# Substitutions in an antibody Fv modelled against ThiS

The starting design, an antibody Fv, had no well-defined position on its target, the thiamine biosynthesis protein ThiS from Corynebacterium. All structures and changes in binding described here came from computation rather than laboratory measurement.

Target sequence: MDIYINDIPTAIESPQLTDIISNHCNGIRRGIAVAINQRVIPRSQWDTTTVTAGDHLDILTAVQGG

Starting design: VH: QVQLQESGPGLVKPSETLSLTCTVSGGSIDDILDLWGWIRQPPGKGLEWIGSIYDDGSTDYNPSLKSRVTISVDTSKNQFSLKMNSMTAADTAVYYCARLDLAFNVSLREITGIFVEYWGQGTLVTVSS VL: QSALTQPPSVSGAPGQRVAISCTGSSANIGAGSSVHWYQQLPRTAPKLLIYGSSFRASGVPDRFSGSQSGTSASLVITGLQPEDEADYFCQSVDSSTGAWVFGTGTKVTVL

Folding the sequences together gives this model.
């Protein structure tokens, strides 16, 4: 299925948010913030959040690297 | 779902080192996406941030405490810890471990803060001779 | 380290509206750092109410709302309930250092 991560069309294999974050943030980073369709998703909700086709994700890290 | 429990001595003598441990249950600290911290509250008073440890192992400390504070993680025990040297009566407080999260402004795509998502139950530490 | 300024107490009758101000500076709220709110019931740990200035934490009723403007933020409780009697703390960060700053705390009394 296809979604948008930081405005980039991205094909994903799993709709689970934690899998999407893990695949996107491959490497060392210092904290991650996520929104889906302009709604901030707190860390406690990541494990229970799934995306649907066409969703717009914003994924930010506090440390730009990797 | 994630639960946090502080453990350690309730009484510390002046000049000695406080050592507290936070045990995480209902999730794994091994998850590289987690942020953790320590906050304290003197009895009947406000809240004071002690420090944070990030998923890459880096730390930020309250500048007023930085010289005497160390926060560390032991993933094999699903725990993170606080060590605070040179305790005085002013350090008497309830100590909370915490799971932290980041806030951001979606429109500007900027991280705008860090906050406590889950608080531990708290443990009173009294510094007394 | 500076504290965010809150009124020491506010009160209201059941069903009424109360507002709690949280006044910071150009170094924190005024620089665009978000404001978070915690509720602390007597002899308990704090609990997250509002994060990112306006987002309610899971399980928090929609009668709690937060906003931010200029160097200040506000927590509003509508339809005040007896169980809302607690201490409330705001929190932000210094935008240049990342150091946390907590509010001085507000006791809400339900009359």
């Amino acid at each position: 299925m296809d979604i948008y991560i930081n405005d980039i069309p991205t094909a994903i294999e799993s709709p689970q948010l934690t899998d999407i974050i893990s695949n996107h943030c491959n490497g060392i980073r210092r904290g991650i913030a996520v929104a889906i369709n302009q709604r901030v998703i707190p860390r406690s909700q990541w494990d229970t959040t799934t995306v649907t086709a066409g969703d717009h994700l914003d994924i930010l890290t506090a440390v730009q690297g990797g | 779902q994630v639960q946090l429990q502080e453990s350690g001595p309730g009484l510390v003598k002046p000049s000695e080192t406080l050592s507290l441990t936070c045990t995480v249950s209902g999730g794994s600290i091994d998850d590289i996406l987690d942020l953790w911290g320590w906050i304290r509250q003197p009895p009947g008073k406000g809240l004071e941030w002690i420090g944070s440890i990030y998923d890459d192992g880096s730390t930020d400390y309250n500048p007023s405490l930085k010289s005497r504070v160390t926060i560390s993680v032991d993933t094999s025990k699903n725990q993170f810890s606080l060590k605070m040297n040179s305790m005085t009566a002013a350090d008497t407080a309830v100590y909370y471990c915490a799971r932290l999260d980041l806030a951001f402004n979606v429109s500007l795509r900027e991280i705008t803060g860090i906050f406590v998502e889950y608080w531990g139950q708290g443990t009173l530490v009294t510094v007394s001779s | 380290q500076s504290a965010l300024t809150q009124p020491p107490s506010v009160s209201g009758a059941p069903g009424q509206r109360v507002a709690i101000s949280c006044t910071g500076s150009s170094a924190n709220i005024g620089a665009g750092s978000s404001v978070h709110w915690y509720q602390q019931l007597p002899r308990t740990a704090p609990k997250l109410l509002i994060y990112g200035s306006s987002f309610r934490a899971s399980g928090v009723p929609d009668r709690f709302s937060g906003s931010q403007s200029g160097t200040s933020a506000s927590l509003v409780i509508t339809g005040l309930q007896p169980e809302d009697e607690a201490d409330y703390f705001c929190q932000s960060v210094d935008s240049s250092t990342g150091a946390w700053v907590f509010g001085t705390g507000t006791k809400v009394t339900v009359l």

Residues were numbered sequentially along each chain, not by an antibody scheme. Each mutant was made from the best design so far, termed the parent, which was kept unless a mutant improved on it.

## 1. Heavy-chain positions 31 and 102

The first mutant changed heavy-chain aspartate 31 to glycine in CDR-H1 and leucine 102 to arginine in CDR-H3. Neither original residue had assignable contacts. For this mutant, the predicted interface was weaker. It too lacked a settled position, leaving the loss unexplained.

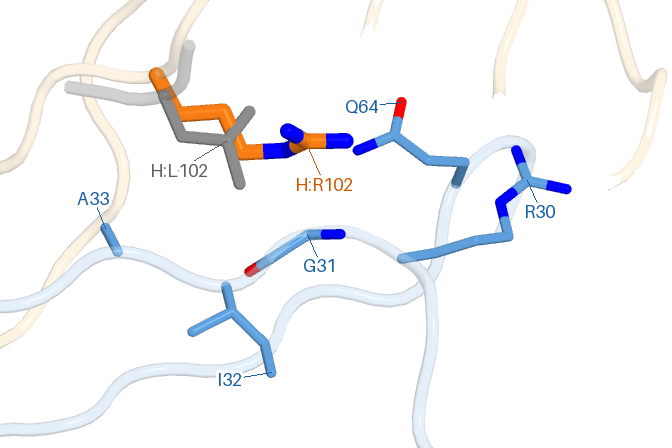
Heavy-chain leucine 102 to arginine near target Arg30, Gly31, Ile32 and Ala33, with the old side chain gray, the new one orange and the target's residues blue. In every panel, a dashed line is a polar contact in that particular model; the description keeps to bonds found in a majority of the models.

## 2. Heavy-chain position 60

Heavy-chain aspartate 60 to tyrosine altered a CDR-H2 residue with no known partner. The complex was predicted to hold about as tightly as the parent's. Its geometry remained uncertain, and the substitution was not kept.

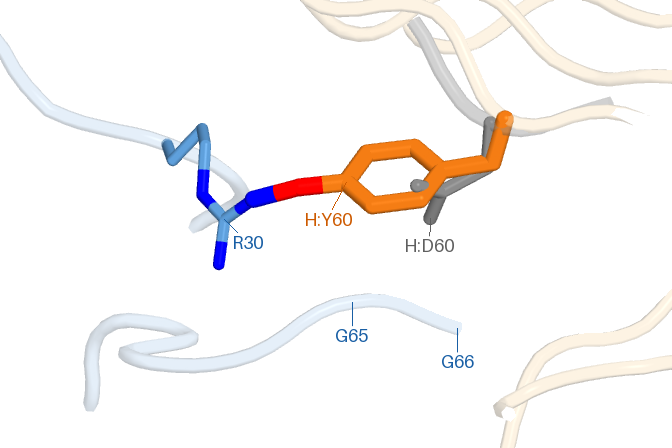
Heavy-chain aspartate 60 to tyrosine near target Arg30, Gly65 and Gly66.

## 3. Heavy-chain positions 33 and 111, light-chain position 55

Heavy-chain leucine 33 to glutamine (CDR-H1) and isoleucine 111 to threonine (CDR-H3) accompanied light-chain phenylalanine 55 to arginine (CDR-L2), all at sites without defined contacts. The target was predicted to find this mutant a tighter partner, and it became the parent.

A defined complex now emerged. Heavy-chain Gln33 lay against target Gly31, Ile32 and Trp46 and hydrogen-bonded to the Ile32 backbone, which a leucine side chain cannot do. Heavy-chain Thr111 grazed target Leu60, Ala62 and Gly66, while light-chain Arg55 met the like-charged target Arg39. The hydrogen bond may have anchored the complex, but no substitution was tested alone.

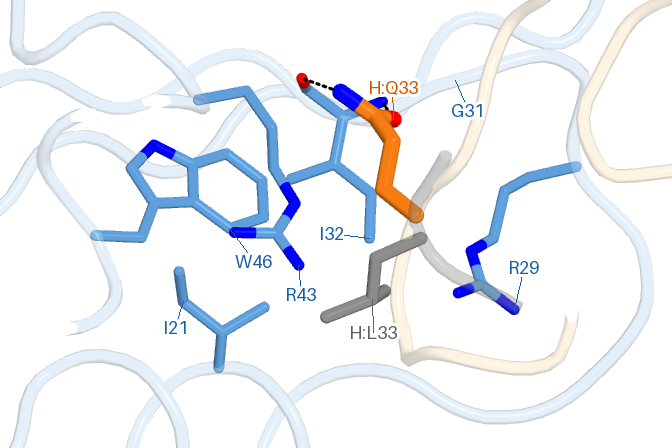
Heavy-chain leucine 33 to glutamine among target Gly31, Ile32, Arg43 and Trp46.

## 4. Heavy-chain positions 31 and 99, light-chain position 98

This mutant combined heavy-chain aspartate 31 to glutamate and arginine 99 to lysine with light-chain glycine 98 to lysine (CDR-L3). Heavy-chain Asp31 had formed a salt bridge with target Arg43, near Asp47, and heavy-chain Arg99 had also lain near Arg43. The glycine had no consistent partner. The mutant was expected to bind less avidly than the parent. It could not be placed reliably, so preserving both heavy-chain charges had not sufficed, although the added light-chain lysine might equally have been responsible.

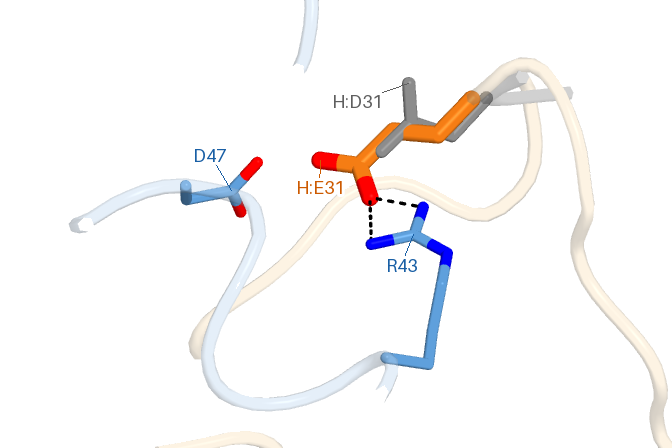
Heavy-chain aspartate 31 to glutamate near target Arg43 and Asp47.

## 5. Heavy-chain positions 56 and 104

Heavy-chain aspartate 56 to glutamate (CDR-H2) was paired with phenylalanine 104 to methionine (CDR-H3). The aspartate had contacted target Ile28, Arg29 and Arg30, and the phenylalanine had covered target Ala33, Val34, Ala35, Val40 and Leu60. The modelled interface was stronger, and both substitutions were carried forward.

Heavy-chain Met104 covered the same patch, whereas Glu56 touched only target Ile28. Light-chain Arg55 shifted from target Arg39 to Val40. Flexible methionine may have fitted the hydrophobic strand surface better than a rigid ring, though its contribution was not isolated.

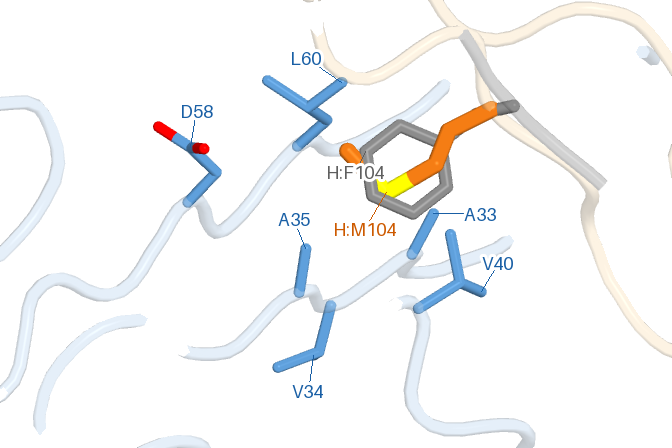
Heavy-chain phenylalanine 104 to methionine beside target Ala33, Val34, Ala35, Val40 and Leu60.

## 6. Heavy-chain positions 102 and 109

The substitutions were heavy-chain leucine 102 to tyrosine and arginine 109 to tyrosine, both in CDR-H3. The leucine had rested on target Gly31, Ile32 and Ala33, and the arginine had formed salt bridges with target Asp7 and Asp58. The complex was predicted to be far looser than the parent's. No dependable arrangement remained, perhaps because charge pairing was lost or a ring crowded the target strand.

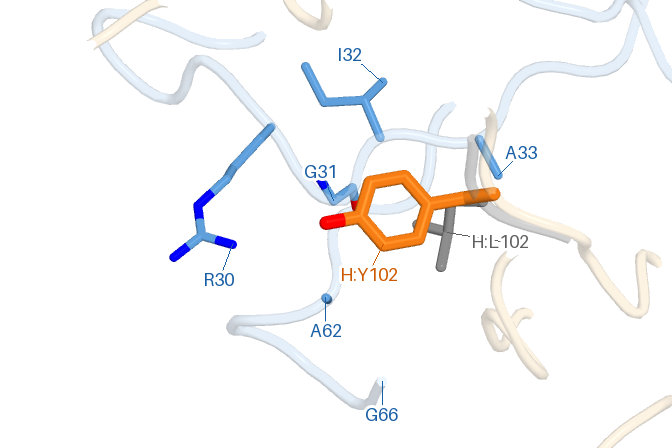
Heavy-chain leucine 102 to tyrosine near target Gly31, Ile32 and Ala33.

## 7. Heavy-chain position 106

Heavy-chain valine 106 to proline altered a CDR-H3 residue touching target Ala35 and Gln38. The target was expected to find this mutant a tighter partner, and it became the parent. Proline kept both contacts and added target Val40, while heavy-chain Asp55 and Glu56 formed backbone hydrogen bonds with target Arg30 and Arg29, respectively. Because proline restricts backbone rotation, it may have held the loop in a suitable shape.

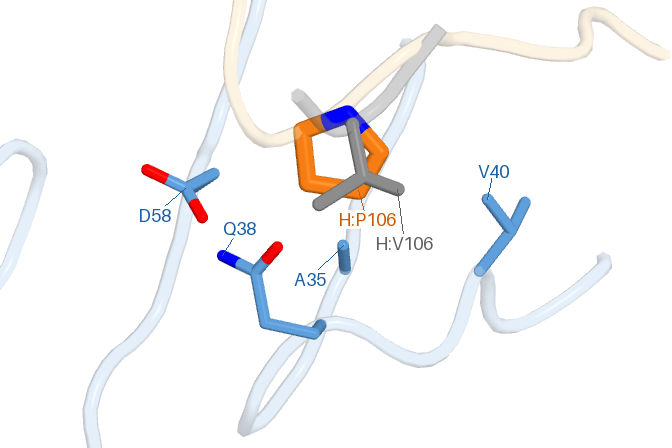
Heavy-chain valine 106 to proline beside target Ala35, Gln38 and Val40.

## 8. Heavy-chain positions 101 and 113

Heavy-chain aspartate 101 to glutamate accompanied glycine 113 to serine in CDR-H3. The aspartate had touched target Pro42 and hydrogen-bonded to the Arg43 backbone, and the glycine had skimmed target Gly66. The mutant was predicted to bind much less avidly than the parent.

Heavy-chain Glu101 kept its contacts and added a hydrogen bond to the target Ser44 backbone, while the new serine had no steady partner. However, heavy-chain Asp31 lost its salt bridge with target Arg43, and heavy-chain Ile32 left target Ile21 and Ser22. The added bulk may have displaced CDR-H1.

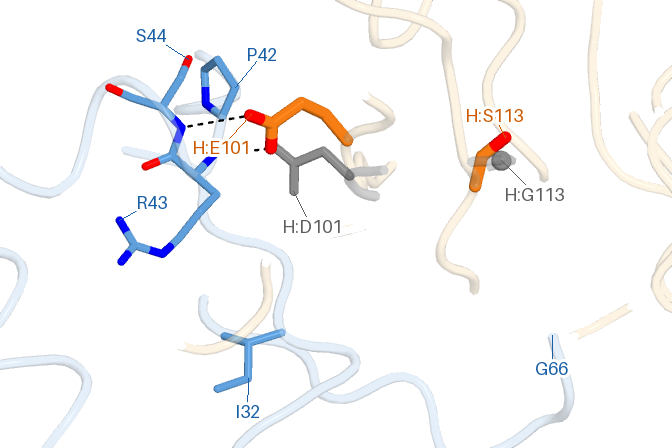
Heavy-chain aspartate 101 to glutamate and glycine 113 to serine near target Pro42, Arg43, Ser44 and Gly66.

## 9. Heavy-chain position 60

Heavy-chain aspartate 60 to glycine replaced a salt-bridge partner of target Arg30. The predicted interface was weaker. Glycine made no lasting contact, and heavy-chain Asp55 also lost its hold on Arg30. In this defined complex, the carboxylate had probably helped secure the target arginine against CDR-H2.

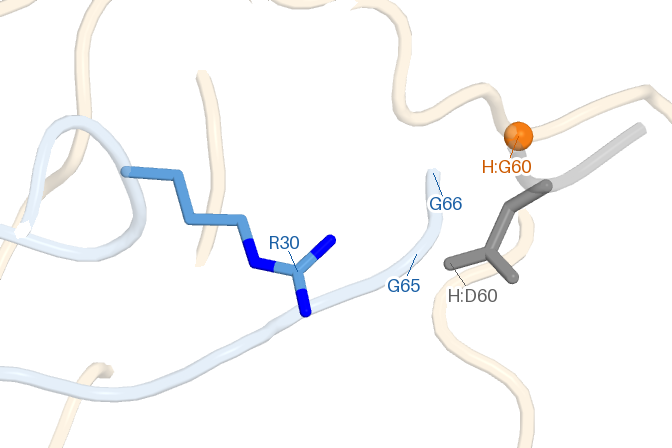
Heavy-chain aspartate 60 to glycine near target Arg30, Gly65 and Gly66.

## 10. Heavy-chain positions 55 and 111

This mutant changed heavy-chain aspartate 55 to threonine and threonine 111 to serine. The aspartate had formed a salt bridge with target Arg29 and a backbone hydrogen bond with Arg30, and the threonine had touched target Leu60. The modelled complex was much less tight than the parent's. Heavy-chain Thr55 only brushed target Arg29, and Ser111 hydrogen-bonded to the target Gly66 backbone instead of touching Leu60. Losing the charge, the methyl group or both could have explained the decline.

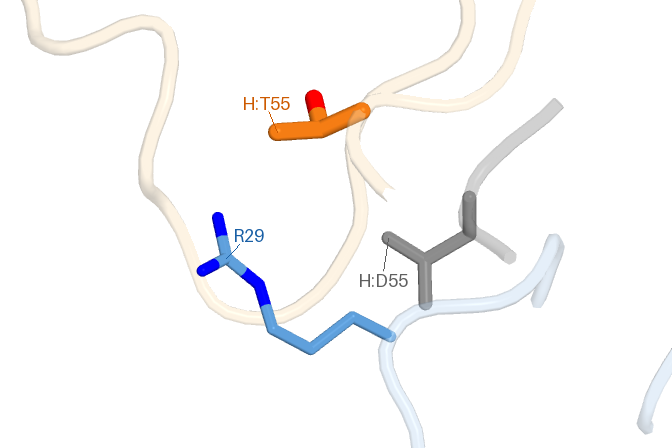
Heavy-chain aspartate 55 to threonine beside target Arg29, with the old binder laid onto the new pose.

## 11. Heavy-chain positions 54 and 109

Heavy-chain tyrosine 54 to glycine (CDR-H2) was combined with arginine 109 to serine. The tyrosine had lain against target Arg30, and the arginine had touched target Asn6 and paired with Asp7 and Asp58. The target was predicted to find this mutant a far looser partner. Its placement became uncertain, plausibly because such small residues could replace neither the ring's surface nor the arginine's reach and charge.

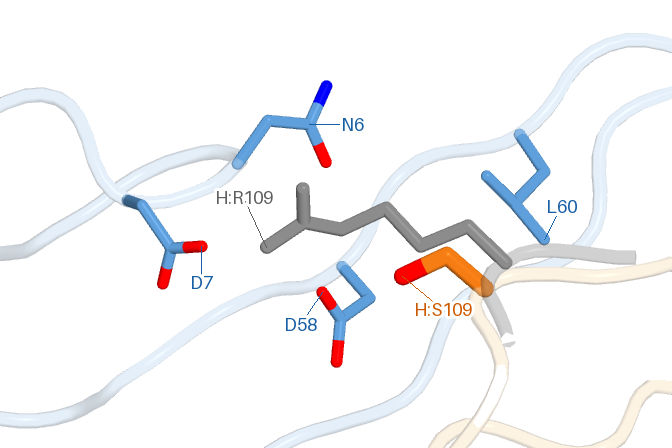
Heavy-chain arginine 109 to serine near target Asn6, Asp7, Asp58 and Leu60.

## 12. Heavy-chain positions 60 and 106

Heavy-chain aspartate 60 to glutamate and proline 106 to glycine altered, respectively, the salt-bridge partner of target Arg30 and the residue covering target Ala35, Gln38 and Val40. The mutant was expected to bind far less avidly than the parent. No stable placement was found. Glycine may have loosened the loop, or the longer acid may have been misaligned.

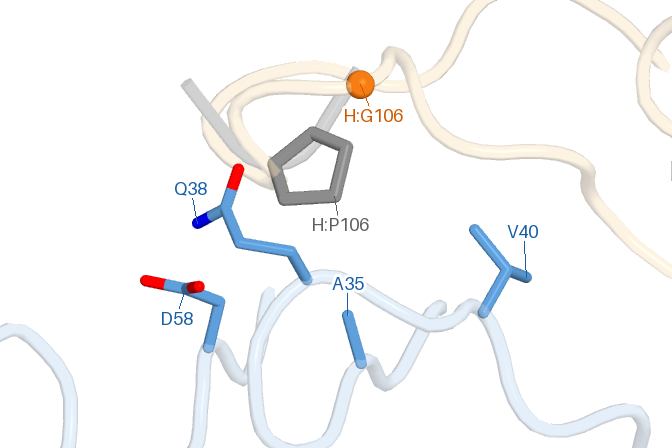
Heavy-chain proline 106 to glycine near target Ala35, Gln38 and Val40, with the mutant laid onto the earlier design's pose.

## 13. Heavy-chain position 104

Heavy-chain methionine 104 to alanine shortened a side chain resting on target Ala33, Val34, Val40 and Leu60. The computed interface was weaker. Alanine made only glancing contact with target Ala33, Val40 and Leu60, suggesting that this patch needed a larger hydrophobic side chain.

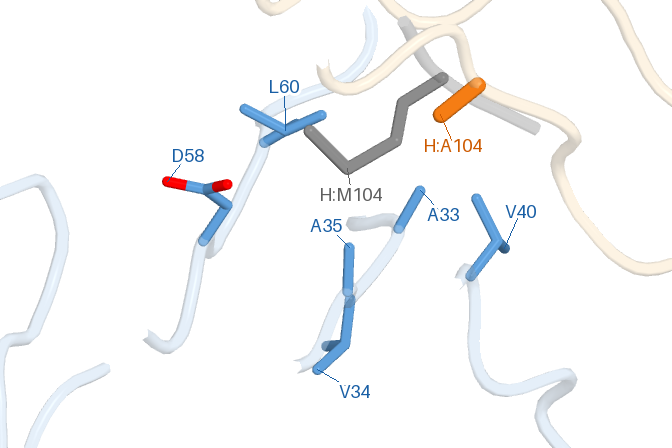
Heavy-chain methionine 104 to alanine beside target Ala33, Val34, Val40 and Leu60.

## 14. Heavy-chain positions 58 and 106

Heavy-chain serine 58 to asparagine (CDR-H2) accompanied proline 106 to valine. The serine had hydrogen-bonded to target Arg30, and the proline had touched target Ala35, Gln38 and Val40. The complex was predicted to be far looser than the parent's, and its geometry was unresolved. Mutant 5 had differed only in retaining the serine and had formed a defined complex, which suggested that asparagine fitted poorly beside target Arg30.

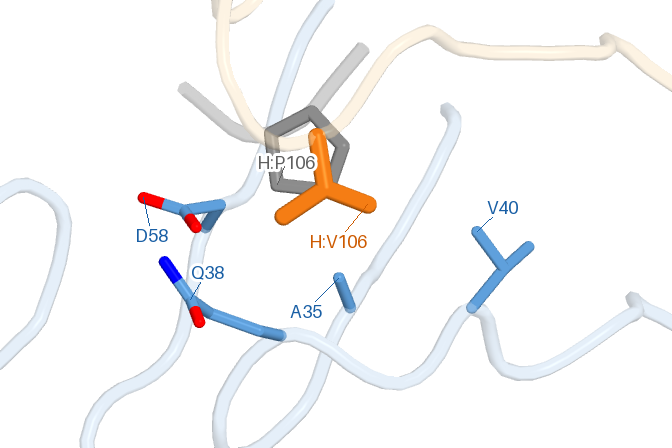
Heavy-chain proline 106 to valine near target Ala35, Gln38 and Val40.

## 15. Heavy-chain position 56, light-chain position 55

Heavy-chain glutamate 56 to aspartate and light-chain arginine 55 to phenylalanine restored two starting residues. The glutamate had touched target Ile28 and Arg29 and paired with Arg30, while the arginine had lain against target Arg39. The target was predicted to find this mutant a tighter partner, and it became the parent.

Heavy-chain Asp56 lost the salt bridge but kept a backbone hydrogen bond with target Arg29. Light-chain Phe55 lay against target Arg39 and Val40. Exchanging charge repulsion for nonpolar contact was a plausible benefit, although the substitutions were not separated.

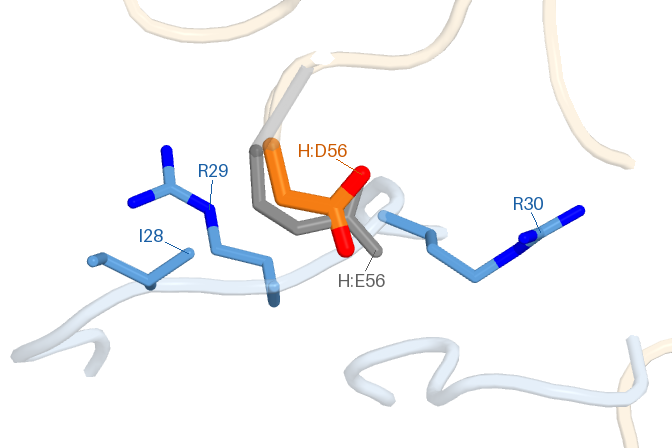
Heavy-chain glutamate 56 to aspartate beside target Ile28, Arg29 and Arg30.

## 16. Heavy-chain positions 60 and 104

Heavy-chain aspartate 60 to tyrosine was paired with methionine 104 to alanine. The aspartate had paired with target Arg30, and the methionine had spanned target Ala33 to Ala35, Asp58 and Leu60. The mutant was expected to bind much less avidly than the parent. Tyrosine offered Arg30 only a hydrogen bond, and alanine scarcely reached the patch, so the two losses probably compounded. Tyrosine's neutral result in mutant 2 may have reflected the absence of a defined interface to disturb.

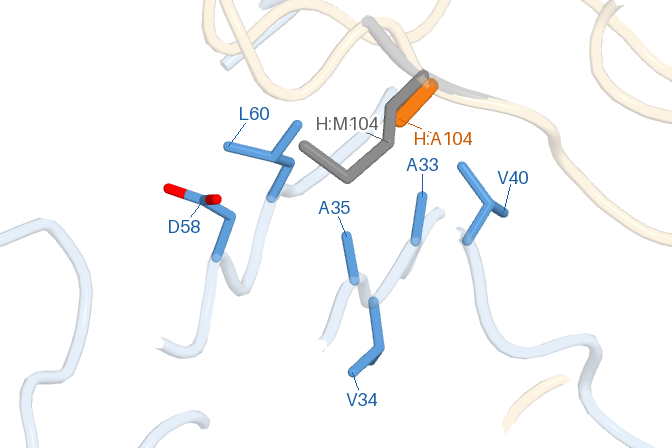
Heavy-chain methionine 104 to alanine beside target Ala33, Ala35, Asp58 and Leu60.

## 17. Heavy-chain position 110

Heavy-chain glutamate 110 to aspartate shortened a CDR-H3 residue that had only grazed target Leu60. The predicted interface was essentially unchanged, and the parent was kept. Aspartate made the same faint contact, suggesting a peripheral position.

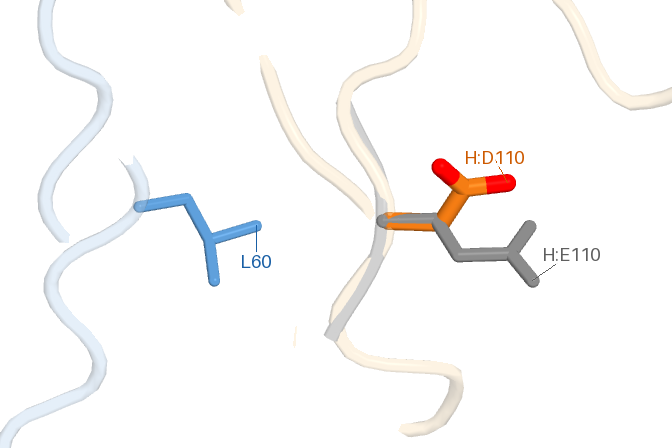
Heavy-chain glutamate 110 to aspartate near target Leu60.

## The final design and the target's preferences

Mutant 15 was the best design, with a well-defined modelled interface and far better predicted binding than the start. It retained heavy-chain Gln33, Met104, Pro106 and Thr111.

Final design: VH: QVQLQESGPGLVKPSETLSLTCTVSGGSIDDIQDLWGWIRQPPGKGLEWIGSIYDDGSTDYNPSLKSRVTISVDTSKNQFSLKMNSMTAADTAVYYCARLDLAMNPSLRETTGIFVEYWGQGTLVTVSS VL: QSALTQPPSVSGAPGQRVAISCTGSSANIGAGSSVHWYQQLPRTAPKLLIYGSSFRASGVPDRFSGSQSGTSASLVITGLQPEDEADYFCQSVDSSTGAWVFGTGTKVTVL

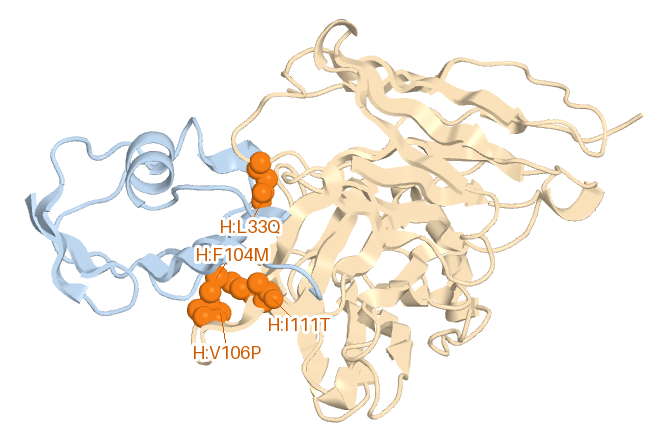
The final complex, with the target pale blue, the binder pale orange and the side chains that differ from the start as orange spheres.

The predictions favored hydrophobic cover for the target's strand surface around Ala33, Ala35, Val40 and Leu60. Single substitutions supported a long nonpolar side chain at heavy-chain 104 and a rigid proline at 106. They also supported an acid at heavy-chain 60, facing target Arg30.

Other preferences were inferred from combined substitutions and contacts. Target Arg29 and Arg30 suited short acids and hydroxyl groups, supplied by heavy-chain Asp55, Asp56, Tyr54 and Ser58. Target Asp7 and Asp58 suited heavy-chain Arg109, and the target Ile32 backbone suited a hydrogen-bonding side chain such as heavy-chain Gln33. Heavy-chain Asp31 and Asp101 engaged target Arg43, while light-chain Phe55 offered an uncharged surface to target Arg39 and Val40.

The predictions disfavored truncating the hydrophobic contacts or removing the salt bridges. Less certainly, they argued against a positive charge beside target Arg39 and against lengthening the aspartates at heavy-chain 31, 60 and 101.